# Recognition of an acyl-CoA thioesterase by a minibinder

One valine of the target, an acyl-CoA thioesterase, meets the binder in two ways. Its backbone pairs with a short binder strand, while its side chain lies against a binder helix. This study follows replacements in that binder, an 85-residue miniprotein. All structures and outcomes here are computed predictions, with no affinity measurements behind them.

Target sequence: MKNFSCVFRIGFQDTDSTGRVYFPNYVRWFDMALIEFLRQNNIVFDQVGRLFMDGKTSNNSFVIGEYGCRIEKPSRYDELVEAFVESAEIRNKSVKVMFRLENTEHEVLAKGFITYVYIDTEQGRAEELPEIFRKIFKTLNNSSPKT

Starting binder: PSFEEKRREFLKEMREKAREALRKGDEEGVREVHKMFLKFLKDNRFSFEEMKKVVDEMRKLMNEVAKEEGEDIEYNFVVVDPSAQ

Computed backbone of the complex, before any changes:
Amino acid sequence: MKNFSCVFRIGFQDTDSTGRVYFPNYVRWFDMALIEFLRQNNIVFDQVGRLFMDGKTSNNSFVIGEYGCRIEKPSRYDELVEAFVESAEIRNKSVKVMFRLENTEHEVLAKGFITYVYIDTEQGRAEELPEIFRKIFKTLNNSSPKT
Amino acid sequence: PSFEEKRREFLKEMREKAREALRKGDEEGVREVHKMFLKFLKDNRFSFEEMKKVVDEMRKLMNEVAKEEGEDIEYNFVVVDPSAQ
Repeated sequence: MKNFSCVFRIGFQDTDSTGRVYFPNYVRWFDMALIEFLRQNNIVFDQVGRLFMDGKTSNNSFVIGEYGCRIEKPSRYDELVEAFVESAEIRNKSVKVMFRLENTEHEVLAKGFITYVYIDTEQGRAEELPEIFRKIFKTLNNSSPKT
Repeated sequence: PSFEEKRREFLKEMREKAREALRKGDEEGVREVHKMFLKFLKDNRFSFEEMKKVVDEMRKLMNEVAKEEGEDIEYNFVVVDPSAQ
């Protein structure tokens, strides 16, 4: 299986006054790619941020515990880019997901990660990551680099 | 040429190139096909709906050819609107 990816064009709203990508957008794009990956696995967030799965809303969500990004090359308005969901480190109550962003020449523009903590939204406490998520995230680790 | 004409001609060419690369197990050839595809999207200023159609059809094409060539490979890419968060 090849890595899941999202293709999109960089818009003006993503850039600063110099026409370069405003730095927080790299992490926002990685998060968007993870959300889309989950959607393809029939997992979505409801309007208040709770996970909807198995036909109903749960009392659980993912919150971001940490993130990081290294910008390797600049990106600009109107460039076409591809954000890959590369791999996951599956932990007891969290998952660290690794990402990369490429241009149309397959050059790496950015690399990053986001650690998602599985929580009970009522108590705000971390809970063990359910088997459904462990299975889904394990599929990322069996993928080859990009298409 | 119209969007429909550009799309049909491009995908016809990509099917032939993908078939050749996948038949040979040529990973660099597959990377080149994907690169040509992205360049096609880059060089044409398609609407979001047009780009979505091309991307969805390209993904289907790659998976069809992989299956035809007996490859145990699944391609999984989509187009998104990053402003829709």

The valine is target V7. In the starting model, binder residues 74 to 80 make backbone hydrogen bonds with target K2, S5 and V7. The binder's second helix crosses target V7, L80 and T104 and reaches a polar rim formed by target E82, E105 and H106. Each mutant is made from, and compared with, the best design so far, called the template.

## N76->H/P82->V

The double replacement N76->H/P82->V is predicted to be deleterious. Histidine at loop position 76 keeps the backbone bond to target S5 and touches M1, but loses the asparagine's hydrogen bond to Q40. Valine at 82 adds contact with target W29, while binder V80 parts from target M32. Either loss could matter, and the starting design remains the template.

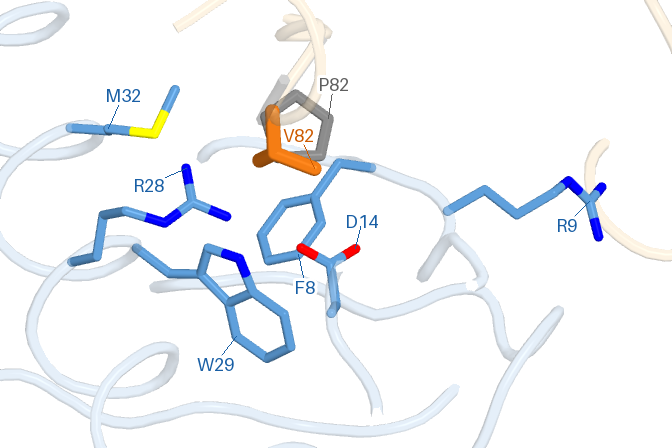
P82->V near target F8, R28, W29 and M32, with the old side chain gray, the new one orange and target residues blue. Each close-up shows one of several predicted models, with close polar atoms joined by dashes; the description keeps to bonds found in a majority of the models.

## H34->E

H34->E, in the second helix, is predicted to be deleterious. The histidine hydrogen-bonds to target E82 and rests against H106, whereas glutamate forms a salt bridge with target K2. Binder R31 also loses its hydrogen bond to target H106, and binder K35 its salt bridge with target E105. In this template, the new ion pair apparently fails to repay those losses.

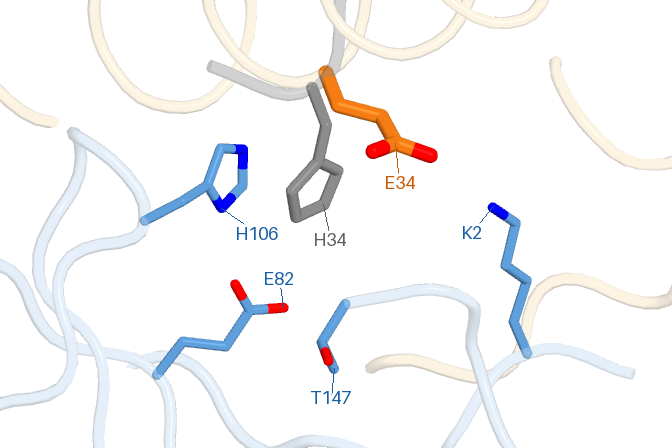
H34->E among target K2, E82 and H106.

## L38->A

The mutant L38->A is predicted to be strongly deleterious. From the second helix, leucine spans target V7, L80 and T104, but alanine reaches only T104. Binder R31 and H34 lose their hydrogen bonds to the rim as well. The leucine probably both buries nonpolar surface and seats the helix for its neighbors.

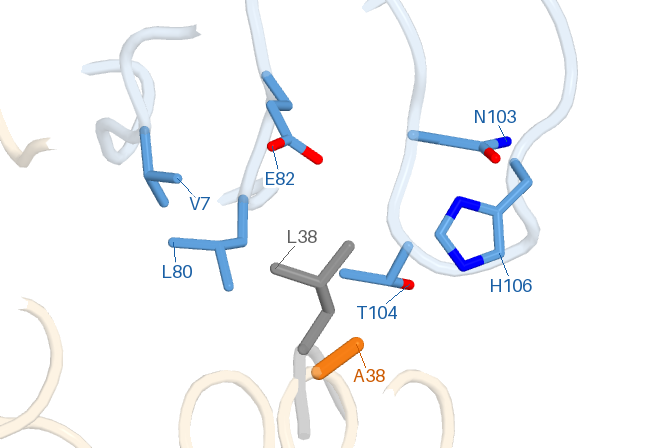
L38->A facing target V7, L80 and T104.

## L38->F/E74->Y/V80->F/S83->T

Together, L38->F/E74->Y/V80->F/S83->T are predicted to be strongly deleterious. The mutant cannot be placed reliably on the target, so its contacts are unknown. Rings replace both binder L38 and binder V80, which nestles among target C6, F8, M32 and E36. Crowding is plausible, though no single replacement can be blamed.

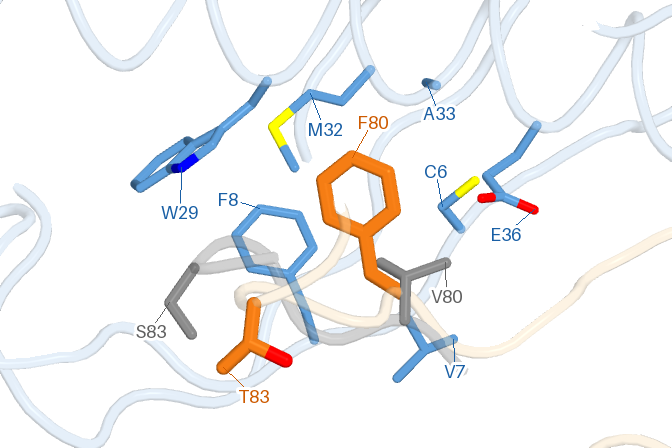
V80->F and S83->T, shown with target C6, F8, M32 and E36.

## H34->T/K35->E/E74->Y/V78->W

The combination H34->T/K35->E/E74->Y/V78->W is predicted to be highly deleterious. Threonine 34 gives up the hydrogen bond to target E82, and reversing the charge at 35 removes the salt bridge with target E105. Tyrosine 74 preserves the earlier contacts. Tryptophan 78 trades target C6 for Q40, and binder V80 loses its backbone bond to target V7, so the damage seems to involve both helix and strand pairing.

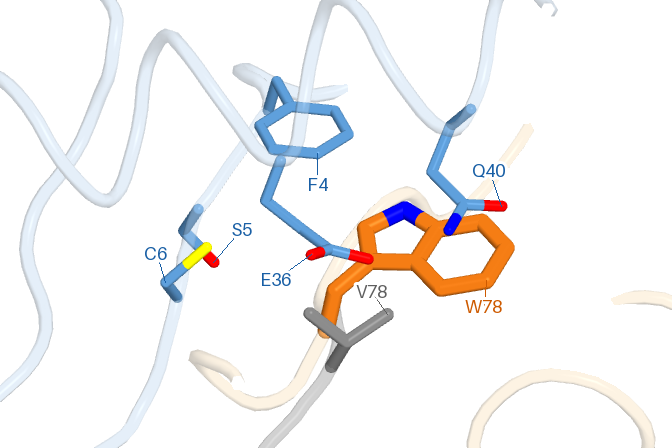
V78->W beside target F4, C6 and Q40.

## K35->F/F77->D/V80->E/Q85->I

For K35->F/F77->D/V80->E/Q85->I, the effect is predicted to be strongly deleterious. No dependable bound arrangement emerges. Binder F77 and Q85 only graze the target in the template, whereas K35 supplies a salt bridge that phenylalanine cannot make. Glutamate at 80 would also bring a charge into a largely nonpolar site beside target E36, which may be costly.

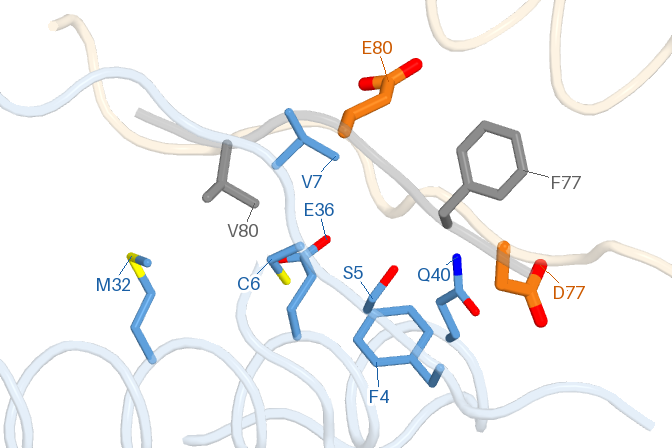
V80->E and F77->D laid onto the template's pose, near target S5, C6, M32 and E36.

## H34->R/E74->F/V80->W/S83->E

H34->R/E74->F/V80->W/S83->E is predicted to be severely deleterious. The modelled complex is too uncertain to reveal new contacts. Tryptophan may be too bulky for the space around binder V80, and arginine may not reproduce the histidine's fit against target E82 and H106, but both explanations are conjecture.

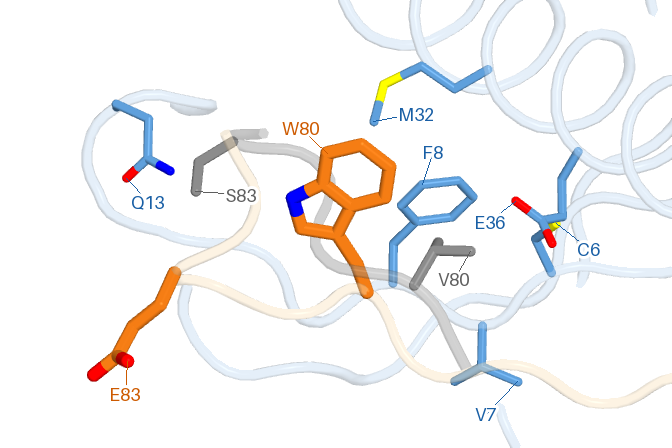
V80->W and S83->E with target C6, F8, Q13 and M32.

## H34->E/Q85->N

The pair H34->E/Q85->N is predicted to be deleterious. Glutamate 34 leaves target E82 and H106 for K146, while binder R31 loses its hold on target H106. Position 85 has only glancing contact before and after. The resemblance to H34->E alone suggests that the disturbed rim is responsible.

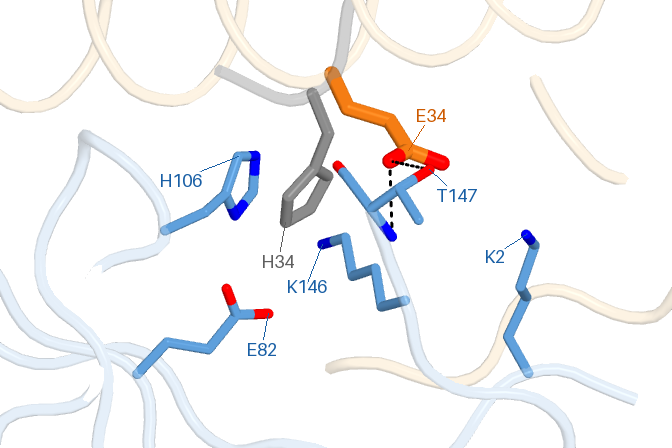
H34->E with target E82, H106 and K146.

## V80->M

The single replacement V80->M is predicted to be beneficial. Just beyond the binder strand, methionine retains the backbone bond to target V7 and the contacts with C6, F8 and M32. It leaves target E36 and reaches W29, although binder P82 loses contact with target M32. A longer, flexible, unbranched side chain probably follows this hydrophobic recess better than valine does. This mutant becomes the template.

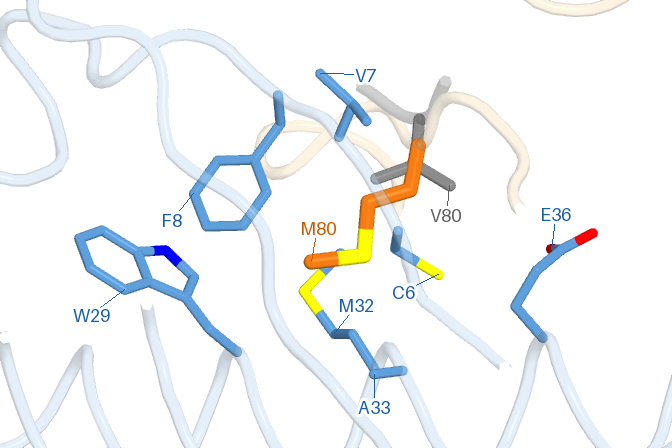
V80->M among target C6, F8, W29 and M32.

## L38->I/M51->K

L38->I/M51->K is predicted to be strongly deleterious. Isoleucine 38 keeps target T104 but loses V7 and L80, perhaps because it branches closer to the backbone than leucine. Lysine 51, in the third helix, puts a positive charge near target R9. Binder M80 also loses target W29. Contacts gained by binder L41, V78 and V79 apparently do not compensate.

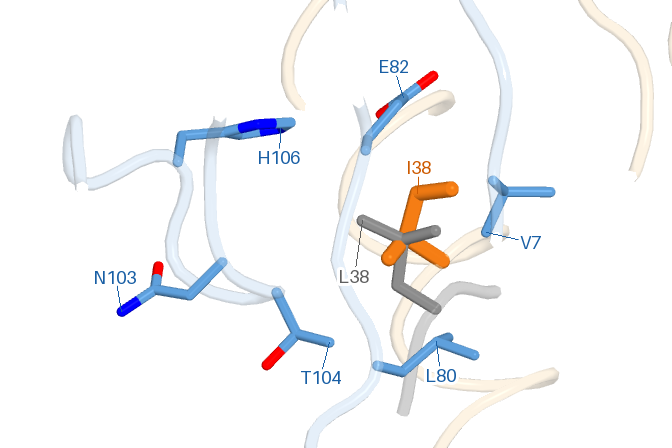
L38->I opposite target V7, L80 and T104.

## L38->F/N76->L

The mutant L38->F/N76->L is predicted to be highly deleterious. The local contacts do not explain this: phenylalanine keeps the leucine's partners and adds target E82, while leucine 76 adds a backbone bond to target N3. Elsewhere, binder K42 loses its backbone bond to target R9, and packing at the target's N-terminus rearranges, which might reflect a strained fit.

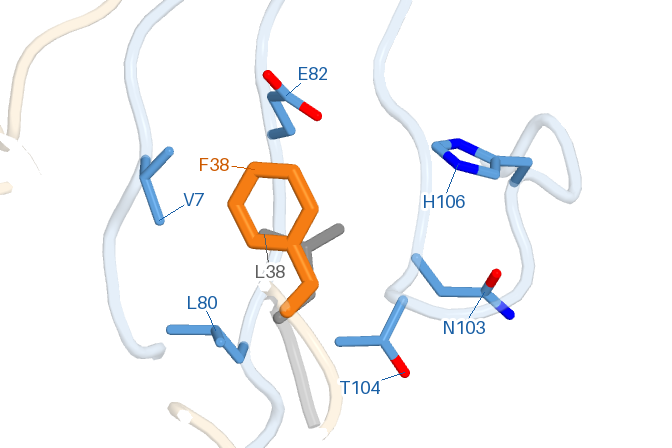
L38->F against target V7, L80, E82 and T104.

## K42->T/M80->Y

Combining K42->T/M80->Y is predicted to be strongly deleterious. The binder has no trustworthy position in the resulting model. In the template, binder K42 lies along target L80 and T104, a reach that threonine may lack. A rigid tyrosine may likewise fit poorly where methionine can bend. The two effects cannot be separated.

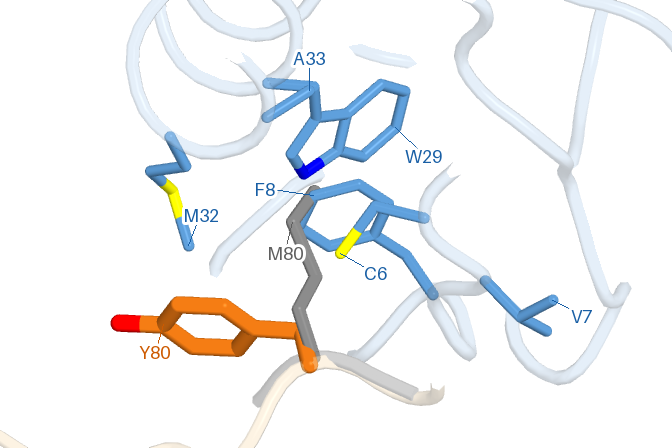
M80->Y near target C6, F8, W29 and M32.

## K42->W

K42->W, near the end of the second helix, is predicted to be deleterious. Tryptophan still covers target L80 and T104, adds E79 and hydrogen-bonds to the backbone of D78. However, the backbone bond to target R9 disappears, as does the packing of binder E74 against target M1. The large ring may win its contacts by displacing the binder. The template still carries only V80->M.

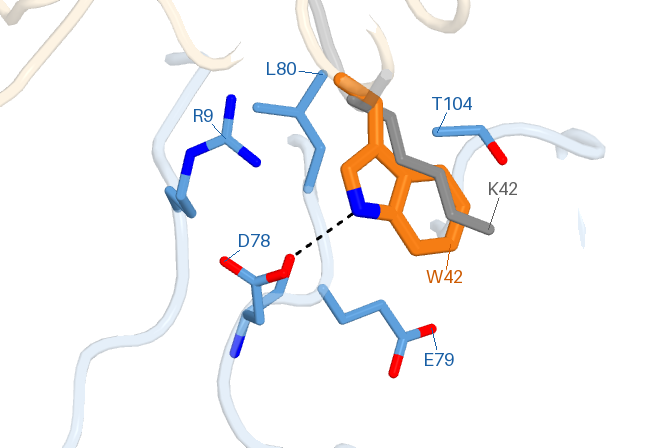
K42->W with target R9, D78, E79 and L80.

## K39->H/S83->H

The two replacements K39->H/S83->H are predicted to be beneficial. In the second helix, lysine 39 has no lasting partner, but histidine touches target T104 and hydrogen-bonds to E105. In the binder's tail, serine 83 merely brushes target Q13, whereas histidine packs against and hydrogen-bonds to both Q13 and D14. Imidazole offers a flat surface along with polar nitrogens, which may suit both sites. Neither replacement is tested alone, and both enter the template.

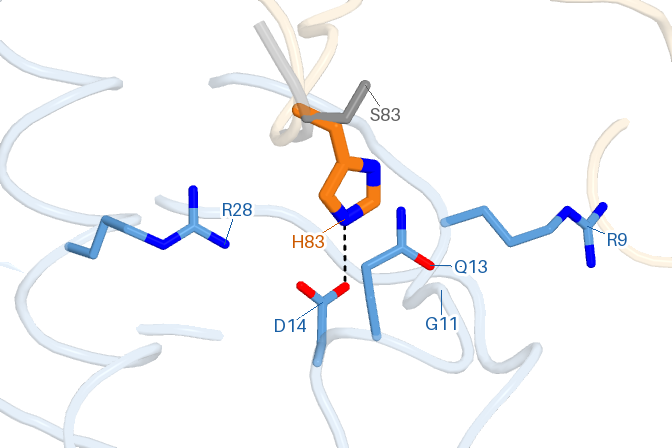
S83->H beside target Q13 and D14.

## H34->E/M51->F/Y75->F/V79->A

As a group, H34->E/M51->F/Y75->F/V79->A is predicted to be beneficial. Methionine 51 scarcely reaches target L80, but phenylalanine lies against V7, F8 and L80. Positions 75 and 79 keep their contacts, and glutamate 34 again exchanges target E82 and H106 for a salt bridge with K2.

Since H34->E alone is unfavorable in the starting design, the added hydrophobic packing may outweigh its cost. That cost may also be smaller here, where binder R31 and K35 keep their rim interactions. All four replacements are carried forward.

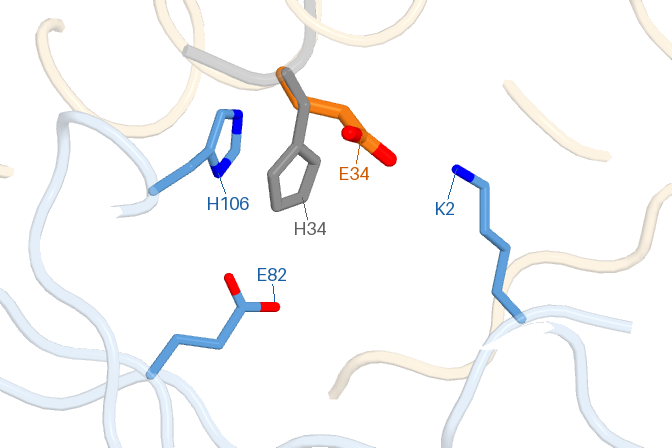
H34->E shown with target K2, E82 and H106.

## V78->F

V78->F, in the binder strand, is predicted to be neutral. Phenylalanine preserves the backbone bonds to target S5 and V7 and the contact with F4, while exchanging C6 and E36 for Q40. With strand pairing intact, the trade appears roughly even. The template keeps valine.

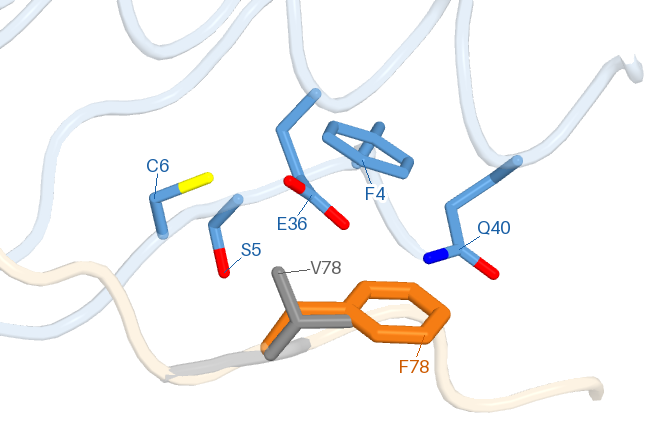
V78->F alongside target F4, C6, E36 and Q40.

## V30->E/P82->Y

The mutant V30->E/P82->Y is predicted to be deleterious. Glutamate 30 turns a marginal contact with target K2 into a salt bridge, but binder N76 loses its bond to that lysine's backbone. Tyrosine 82 gains target M32 while forfeiting the backbone bond to R28, and binder H83 separates from target D14. Proline's rigidity may help hold the tail in place.

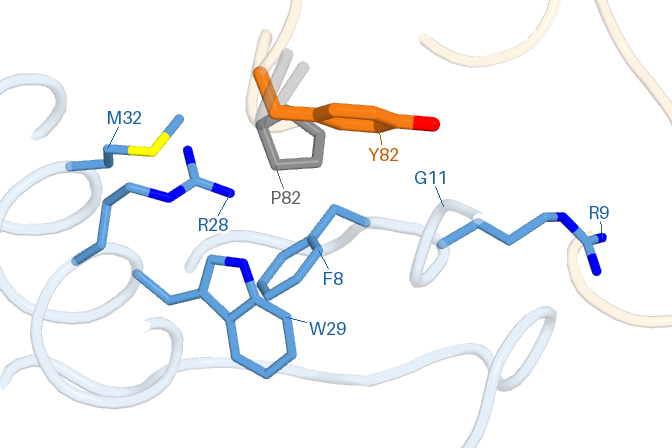
P82->Y near target F8, R28 and M32.

## L38->P

L38->P is predicted to be strongly deleterious. Like alanine, proline touches target T104 but misses V7 and L80, and binder R31 and K35 lose rim contacts. Proline also lacks the amide hydrogen needed within a helix, so distortion may compound the lost packing.

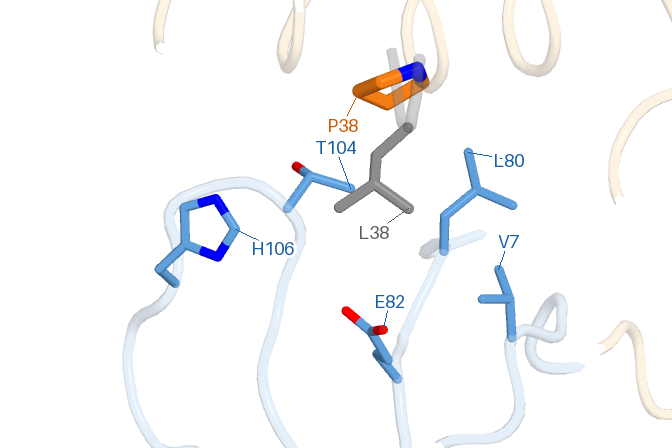
L38->P facing target V7, L80 and T104.

## The resulting binder

The best design carries H34->E/K39->H/M51->F/Y75->F/V79->A/M80 in place of the original residues, the last arising from V80->M, together with S83->H. It is predicted to be far better than the starting binder, and its interface is modelled with confidence.

Final sequence: PSFEEKRREFLKEMREKAREALRKGDEEGVREVEKMFLHFLKDNRFSFEEFKKVVDEMRKLMNEVAKEEGEDIEFNFVAMDPHAQ

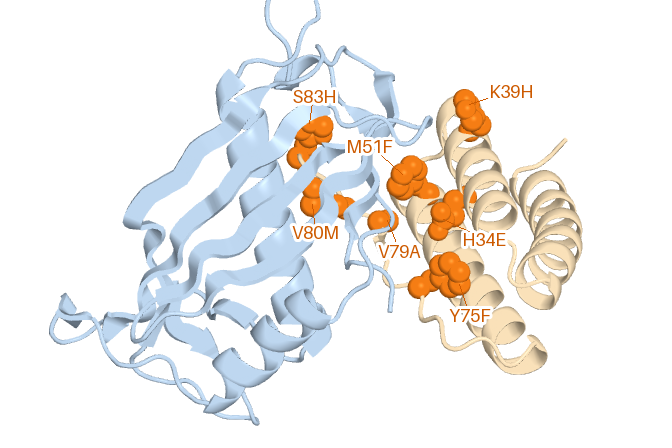
The whole final complex, with the target pale blue, the binder pale orange and side chains that differ from the start as orange spheres.

## What this target asks of a binder

The predictions favor a binder that pairs its backbone with target K2, S5 and V7 and covers the nonpolar patch around target V7 and L80. Leucine is preferred at binder position 38, and phenylalanine at 51 probably extends that cover. Flexible methionine suits position 80, among target C6, F8 and M32, while position 78 accepts valine or phenylalanine.

Around this core, the favored design uses polar contacts: binder R31 with target H106, binder K35 and H39 with target E105, and binder H83 with target D14. It retains lysine at 42 and proline at 82, whose backbones bond to target R9 and R28 respectively. Position 34 depends on context, with histidine preferred to glutamate in the starting design and glutamate accepted alongside other changes.

The predictions argue against alanine or proline at 38 and tryptophan at 42. With less certainty, because the evidence comes from combined replacements, they also disfavor isoleucine or phenylalanine at 38, aromatic or acidic residues at 80, a positive charge at 51, and removal of the lysine at 35.